A nanobody against demethylmenaquinone methyltransferase

Aromatic rings, backbone groups and charged side chains lay close together on this site, so a binder had to cover greasy surface without leaving polar atoms stranded. The target was demethylmenaquinone methyltransferase from Bacillota, possibly a single domain of it, and the binder was a nanobody. Every structure and binding outcome here was computed, and none was measured.

Target sequence: MAHKFNPEKKEKLDNSWRREVLPPKETLLEMGLKSGDIMADIGCGIGYFTTEAAKIVGESGRVYGLDILDEMLRETEEKAKRESISNIETLKTEEYDLKLDDESVTYAFTVNVVHEVEDKELFLREISRVLKAGGKLAVIDFEKREMDMGPPLGHRISIEEMEACLEAVGFKVVKKYSFSDVFYGLLSEK

Starting nanobody: QVQLQESGGGLVQAGGSLRLSCAASGRTWRIAAMGWFRQAPGKEREFVATILFFNNKTYYTDSVKGRFTISRDNAKNTVYLQMNSLKPDDTAVYYCAAEDAYGLSSSGYGGYAYWGQGTQVTVSS

Backbone model:
Amino acid sequence: MAHKFNPEKKEKLDNSWRREVLPPKETLLEMGLKSGDIMADIGCGIGYFTTEAAKIVGESGRVYGLDILDEMLRETEEKAKRESISNIETLKTEEYDLKLDDESVTYAFTVNVVHEVEDKELFLREISRVLKAGGKLAVIDFEKREMDMGPPLGHRISIEEMEACLEAVGFKVVKKYSFSDVFYGLLSEK
Amino acid sequence: QVQLQESGGGLVQAGGSLRLSCAASGRTWRIAAMGWFRQAPGKEREFVATILFFNNKTYYTDSVKGRFTISRDNAKNTVYLQMNSLKPDDTAVYYCAAEDAYGLSSSGYGGYAYWGQGTQVTVSS
Repeated sequence: MAHKFNPEKKEKLDNSWRREVLPPKETLLEMGLKSGDIMADIGCGIGYFTTEAAKIVGESGRVYGLDILDEMLRETEEKAKRESISNIETLKTEEYDLKLDDESVTYAFTVNVVHEVEDKELFLREISRVLKAGGKLAVIDFEKREMDMGPPLGHRISIEEMEACLEAVGFKVVKKYSFSDVFYGLLSEK
Repeated sequence: QVQLQESGGGLVQAGGSLRLSCAASGRTWRIAAMGWFRQAPGKEREFVATILFFNNKTYYTDSVKGRFTISRDNAKNTVYLQMNSLKPDDTAVYYCAAEDAYGLSSSGYGGYAYWGQGTQVTVSS
């Protein structure tokens, strides 16, 4: 008889590949998330980064979990409840409308989203709109090389292409990262 | 869709060996890791072993270390579990499972989004 399994226990004990390549707390800290930040987690999914971000920003900060799918937001809300986290707000968004006010966040974070977006500049301009002046944007996506997993090579966006897209919108890239040669990261400022 | 098909289960005497196979088909580029879980009668499904696709690193639950080996045929999207020195306590339905490269999951198992139907392994004393 199959019953639902405990995902938190299994994630910790099963050596999930994401926890090896993109450990959530360490990744967020390395990419400059700080206590007191107001963060947008764009494409938050099941809340993998969202709940750790909420712990980092603390009671003086807030995390917006943003996703186009209601199911993902529900998963994120359930994870927050299990972990007794109260500074997360989920919002159902559209691809080019984050449903946040102008200059309402200090930090924006998006992982494995940009390569799937058709109009990348429009998407990045929407992120720029919601960021305060001097706010930071962290982007993580697959390295553009042959791999046994992830999107086909032709669907990937290289770090050079991503940097060019960011600069075209007016972001200034301040630091570049590699995560186990699987993902790159770009930290930029509005 | 990703589909997983197990084979190789059966009845074996204690001390014997079996080799399980799991073939992946469909959108296999979505797979970031493959592994095995097992469920004995009246018990929760438990993790057994996994192999990560990006570096081929392997992990095992303590009770099978040194007896079970997970391996992968990169060209065929197939993962194997070589089970040696089998004990009656290894009797279970063995499930192949795969983690999604984009972080999708089925509820309950932290990123293991794709599951096979299971194959029975019975170890007689």

Numbering ran sequentially along each chain, without an antibody scheme. Each step mutated the parent sequence, meaning the best nanobody up to that point, and was compared with it.

Step 1. Lys57Tyr + Gly103Tyr replaced a CDR2 lysine that formed a salt bridge with target Glu20 and a CDR3 glycine that grazed target Arg18 and Ile46. The predicted outcome was a loss of affinity, and the parent stayed. The variant had no reliable pose. Losing the charge pair or crowding the glycine's position could each have been responsible.

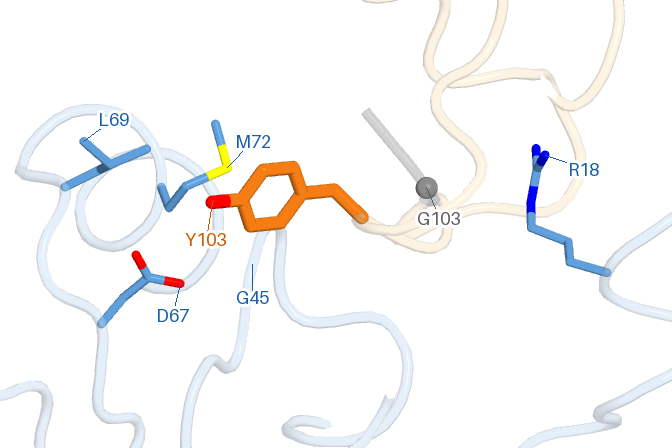
Gly103Tyr near target Arg18, Asp67, Leu69 and Met72, with the old side chain gray, the new one orange and target residues blue. Each close-up shows one of several predicted models, with close polar atoms joined by dashes; the discussion ignores those that don't recur across predictions.

Step 2. Leu52Phe + Tyr109Asp changed a CDR2 leucine resting on target Trp17 and a CDR3 tyrosine lying against target Phe5 and Lys10. Per the model, the pair probably boosted affinity greatly, and both mutations were carried forward. In a shifted pose, Phe52 covered target Asn15, Ser16, Trp17 and Glu20, while Asp109 paired with target Arg82. Binder Phe54 also reached target Ser180, binder Tyr102 hydrogen-bonded to target Glu116, and binder Leu104 met target Met72. Broader packing and a new charge pair were both plausible contributors.

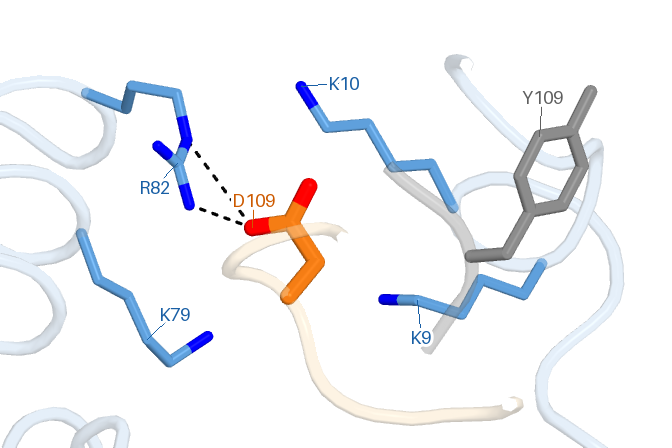
Tyr109Asp with target Lys9, Lys10, Lys79 and Arg82, the old binder superimposed on the new pose.

Step 3. Gly108Leu + Tyr114Phe altered two CDR3 residues: the glycine skimmed target Ile46, Glu75, Lys79 and Arg82, and the tyrosine had no lasting contact. Together they strongly disfavored predicted binding and were dropped. The pose moved, Leu108 only brushed target Pro7, and binder Phe54 left target Trp17. Bulk beside binder Asp109 may have displaced the loop, though the mutations were not tested separately.

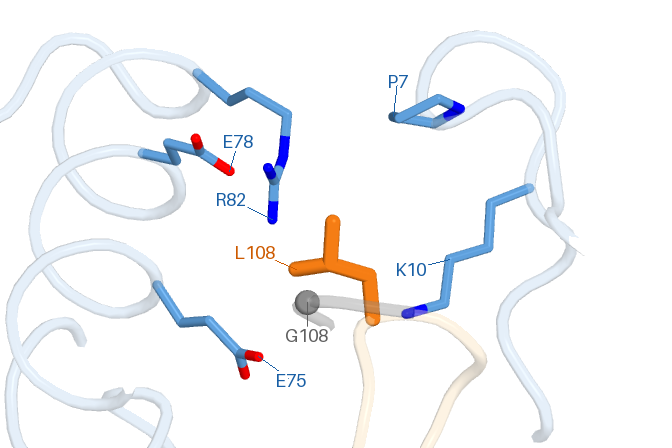
Gly108Leu with target Pro7, Lys10, Glu75, Glu78 and Arg82.

Step 4. Glu99Asp shortened a CDR3 side chain that packed against target Ser16 and Trp17, hydrogen-bonding to the serine and to the tryptophan's backbone. Computed affinity relative to the parent fell sharply. Asp99 still bonded to and touched Trp17 but lost Ser16. The pose shifted, separating binder Phe54 from target Ser180 and binder Leu104 from target Met72. Since the charge was unchanged, glutamate's extra methylene probably supplied necessary reach.

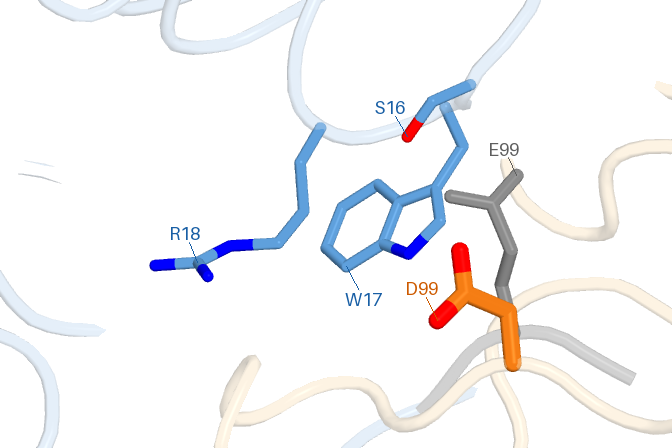
Glu99Asp with target Ser16, Trp17 and Arg18.

Step 5. Phe52Leu + Tyr102Arg removed the ring covering target Asn15, Ser16, Trp17 and Glu20, along with a CDR3 tyrosine that packed against target Asn112, His115, Phe142 and Pro151 and hydrogen-bonded to His115 and Glu116. This was a large predicted setback, with no dependable pose. Leucine at 52 had allowed a pose in the starting design, which cast suspicion on the flexible, charged arginine without proving it responsible.

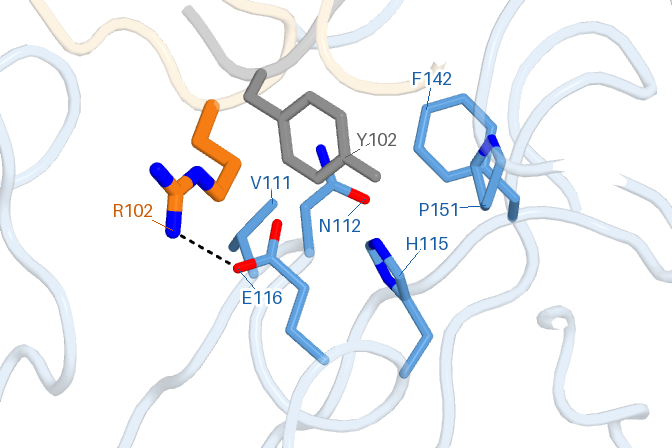
Tyr102Arg with target Asn112, His115, Glu116, Phe142 and Pro151.

Step 6. Phe54Tyr + Glu99Ile changed a CDR2 ring nestled against target Trp17, Val21, Ser180 and Val182, and the glutamate bonded to target Ser16 and Trp17. The prediction was a large loss of affinity, and the binder could not be placed with confidence. Isoleucine's side chain could not hydrogen-bond, consistent with the sensitivity seen in step 4. The added hydroxyl at 54 might also have suited its largely nonpolar surroundings poorly.

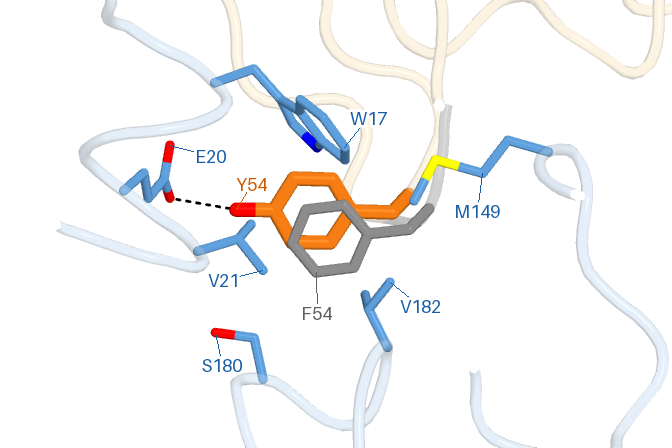
Phe54Tyr with target Trp17, Glu20, Val21, Met149, Ser180 and Val182.

Step 7. Ser106Arg lengthened a CDR3 residue that just reached target Lys4. According to the model, it probably left affinity about the same, so the parent was retained. The pose shifted and Arg106 formed a salt bridge with target Glu71. That pairing may have done little more than repay the cost of stripping water from the charges and restraining a long side chain.

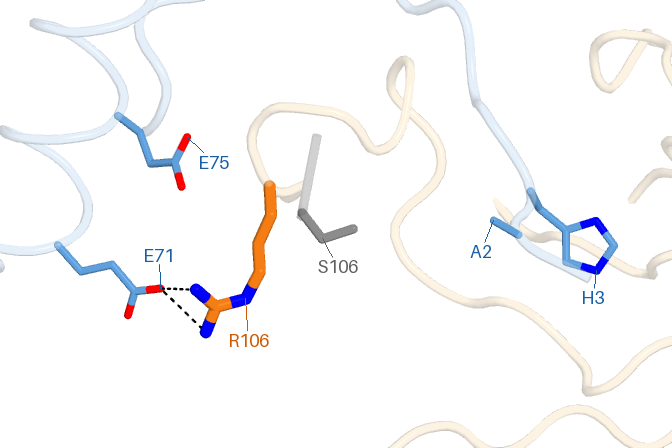
Ser106Arg with target Ala2, His3, Glu71 and Glu75.

Step 8. Ser107Ala + Ala113Leu changed a CDR3 serine that grazed target Lys9 and an alanine with no persistent contact. The combination disfavored modelled binding and was discarded. Ala107 brushed target Ile46 and Lys79, while Leu113 found no partner. Binder Ala33 and Asp100 gained contacts with target Trp17, but binder Phe54 lost that residue and binder Leu104 lost target Met72. The effect was probably indirect, through the loop's shape.

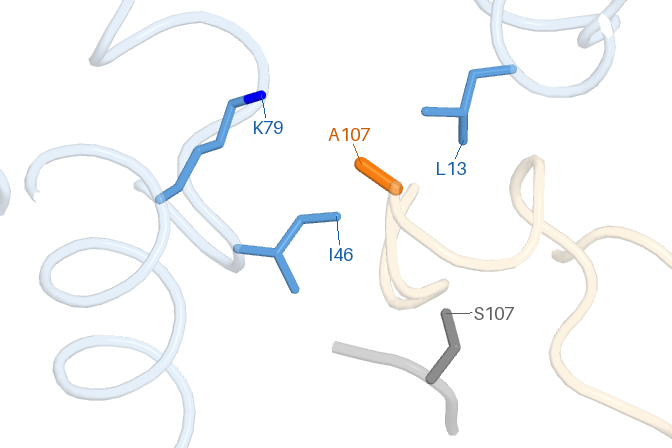
Ser107Ala with target Leu13, Ile46 and Lys79, the old binder superimposed on the new pose.

Step 9. Ser105Tyr put a large ring where a CDR3 serine lightly touched target Ile46. Predicted affinity fell below the parent's. In the altered pose, Tyr105 only skimmed target Met72, while binder Leu104 lost its packing there and binder Phe54 left target Trp17. The ring apparently disturbed existing contacts without finding a pocket of its own.

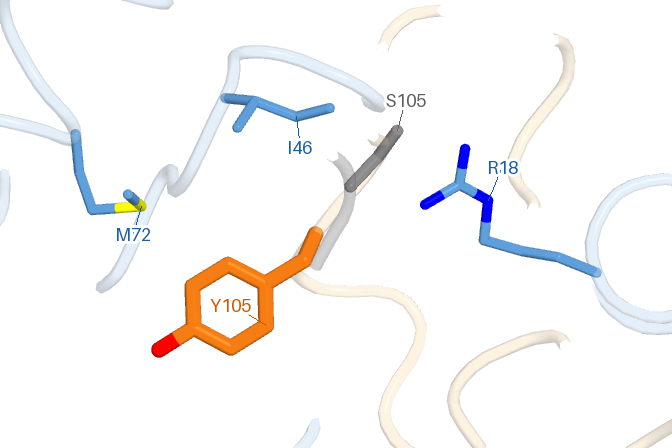
Ser105Tyr with target Arg18, Ile46 and Met72.

Step 10. Ser107Phe replaced the serine near target Lys9, this time alone. It was a setback for computed binding. Phe107 made no stable contact, and although binder Ala33 and Asp100 again engaged target Trp17, binder Tyr102 lost its bond to target Glu116 and binder Leu104 left target Met72. Both nonpolar replacements at 107 had accompanied losses, suggesting that serine helped the loop keep its shape.

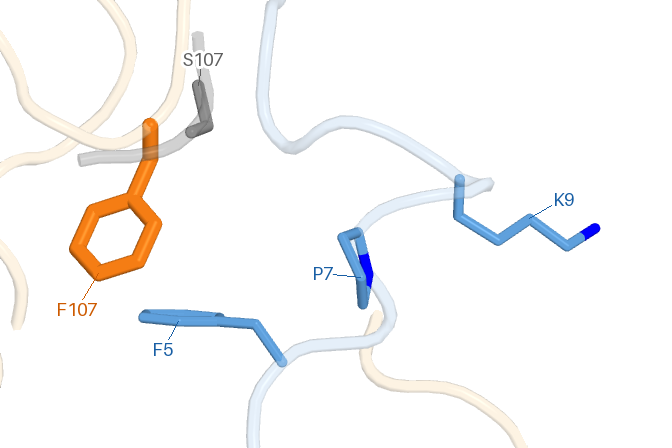
Ser107Phe with target Phe5, Pro7 and Lys9.

Step 11. Trp29Tyr + Ile31Gly altered CDR1. The tryptophan lay against target Gly150 and Pro151, with a backbone-to-backbone hydrogen bond to Gly150, and the isoleucine grazed target Asp148 and Met149. The predicted result was a severe loss of affinity, with no trustworthy pose. A smaller ring could have covered less of the target loop, and glycine could have loosened the backbone that bonded to it.

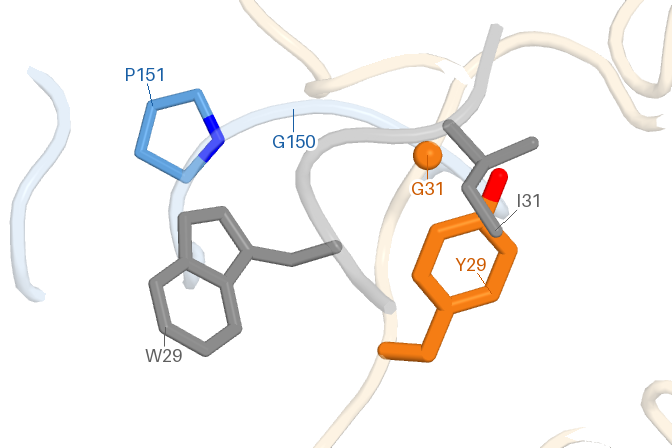
Trp29Tyr + Ile31Gly with target Gly150 and Pro151.

Step 12. Tyr102His exchanged the ring that touched target Asn112, His115, Phe142 and Pro151 and hydrogen-bonded to His115 and Glu116. Per the model, this probably lowered affinity, and tyrosine stayed. His102 kept the bond to His115 and the packing on Phe142 and Pro151, but lost Asn112 and Glu116. Tyrosine's longer ring and terminal hydroxyl seemed better able to span this pocket, a fit that arginine may also have lacked.

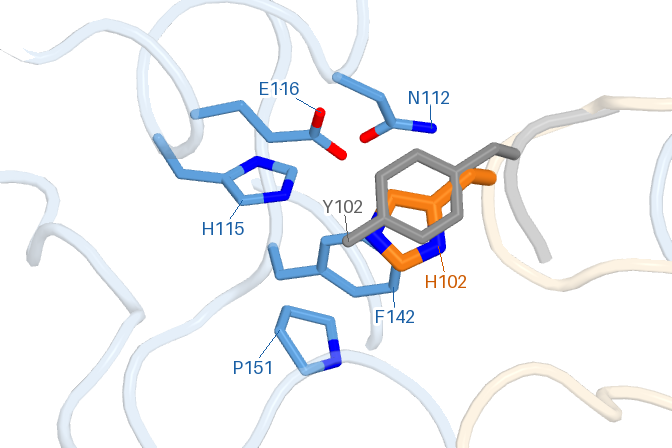
Tyr102His with target Asn112, His115, Glu116, Phe142 and Pro151.

Step 13. Met34Thr changed a CDR1 residue with no consistent target contact. It favored predicted binding and entered the parent sequence. Thr34 made no steady contact either, but binder Ala33 settled against target Trp17 and framework Asn74 packed against and hydrogen-bonded to target Asp148, while binder Phe54 left Trp17. A change in the nanobody's internal packing was possible, but the contacts did not establish the cause.

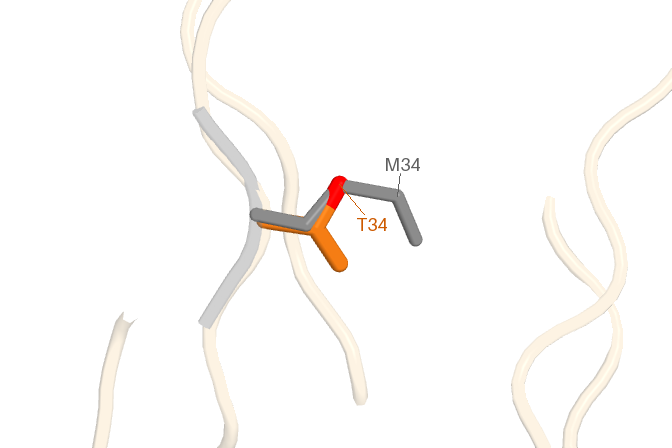
Met34Thr, with no target residue near enough to be drawn.

Step 14. Asp109Tyr restored the original tyrosine in place of an aspartate that by then formed salt bridges with target Arg19 and Lys79. Modelled affinity relative to the parent fell, so aspartate was kept. The pose shifted, and Tyr109 lay against target Lys4 and Phe5, bonding to the latter's backbone. This single reversal supported a contribution from Asp109 in step 2, probably because an acid complemented the nearby basic residues.

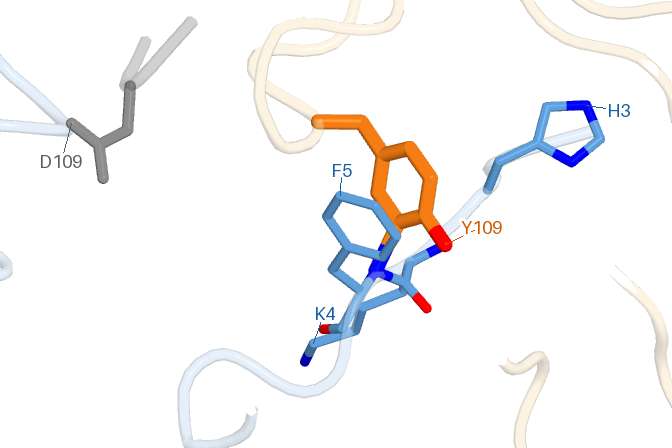
Asp109Tyr with target His3, Lys4 and Phe5, the old binder superimposed on the new pose.

Step 15. Phe52Ile + Gly103Ser replaced the ring over target Asn15, Ser16, Trp17 and Glu20 and the glycine near target Arg18 and Ile46. The pair was a major setback for predicted binding, and no convincing pose emerged. Branched isoleucine may have covered the surface poorly, or position 103 may have needed glycine's small size and flexibility. Neither position was ever mutated alone.

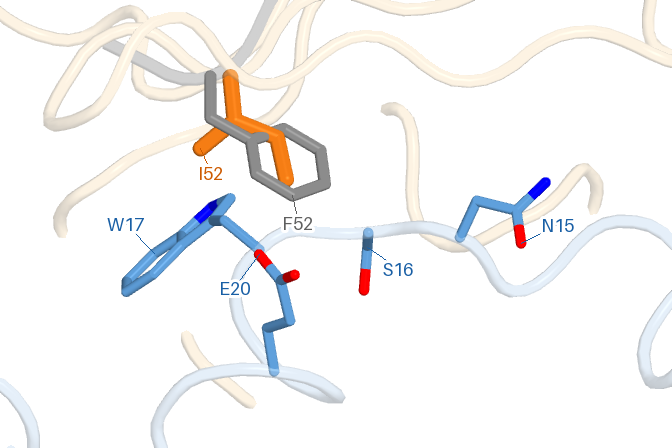
Phe52Ile with target Asn15, Ser16, Trp17 and Glu20.

Step 16. Ala101Val enlarged a CDR3 residue that only brushed target Trp17, Asn112, Phe142, Met149, Gly150 and Phe183. The predicted outcome was a gain of affinity, and the mutation was kept. Val101 packed against Phe142, Met149 and Gly150, and binder Phe54 also reached Met149. The added methyl groups probably filled a mostly nonpolar gap that alanine had left open.

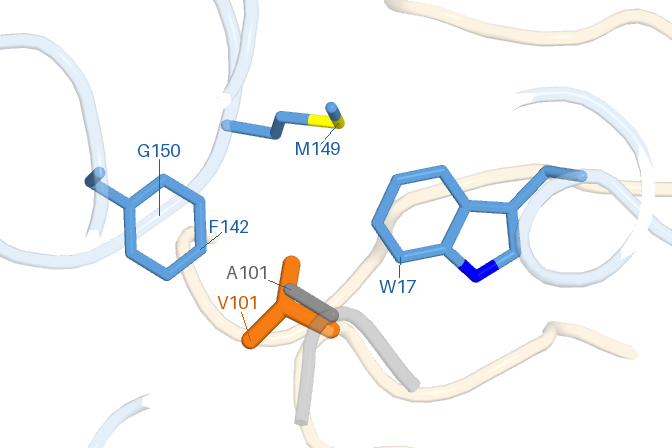
Ala101Val with target Trp17, Phe142, Met149 and Gly150.

The best design carried Met34Thr + Leu52Phe + Ala101Val + Tyr109Asp. Its interface was modelled with confidence, and its predicted binding was far better than the starting nanobody's.

Final nanobody: QVQLQESGGGLVQAGGSLRLSCAASGRTWRIAATGWFRQAPGKEREFVATIFFFNNKTYYTDSVKGRFTISRDNAKNTVYLQMNSLKPDDTAVYYCAAEDVYGLSSSGDGGYAYWGQGTQVTVSS

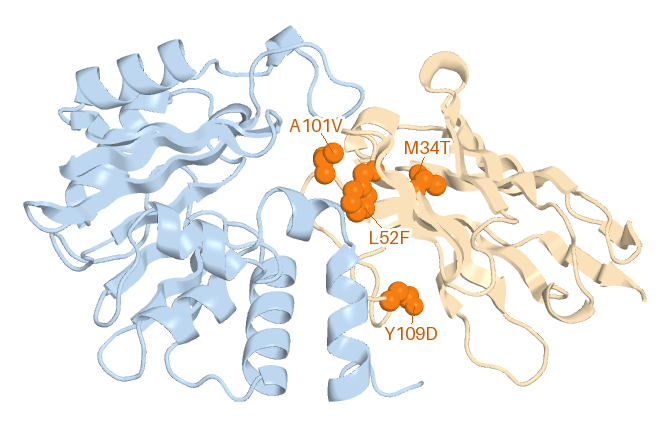
The whole final complex, with the target pale blue, the binder pale orange and side chains differing from the start as orange spheres.

The predictions favored a binder that gripped both the region around target Trp17 and the loop from target Asp148 to Pro151. Binder Ala32, Ala33 and Phe52 packed against Trp17, with long, acidic Glu99 reaching its backbone, while binder Lys57 and Tyr59 gave target Glu20 polar partners. At the loop, binder Trp29 supplied a broad ring and a backbone bond, Val101 compact nonpolar bulk, and Arg72 and Asn74 partners for Asp148. Binder Phe54 covered target Val21, Met149 and Val182, and Tyr102 combined ring packing with bonds to target His115 and Glu116. Threonine was favored at binder position 34 and aspartate at 109, although neither held a steady contact in the final model.

The predictions argued against shortening binder Glu99, shrinking Tyr102, or placing large rings at 105, 107 or 109. More tentatively, since those mutations came in pairs, they favored keeping Trp29, Phe52, Phe54 and the glycines at 103 and 108. Added bulk was favored where it filled a gap in the heart of the interface, whereas a new salt bridge alone did not guarantee a predicted gain.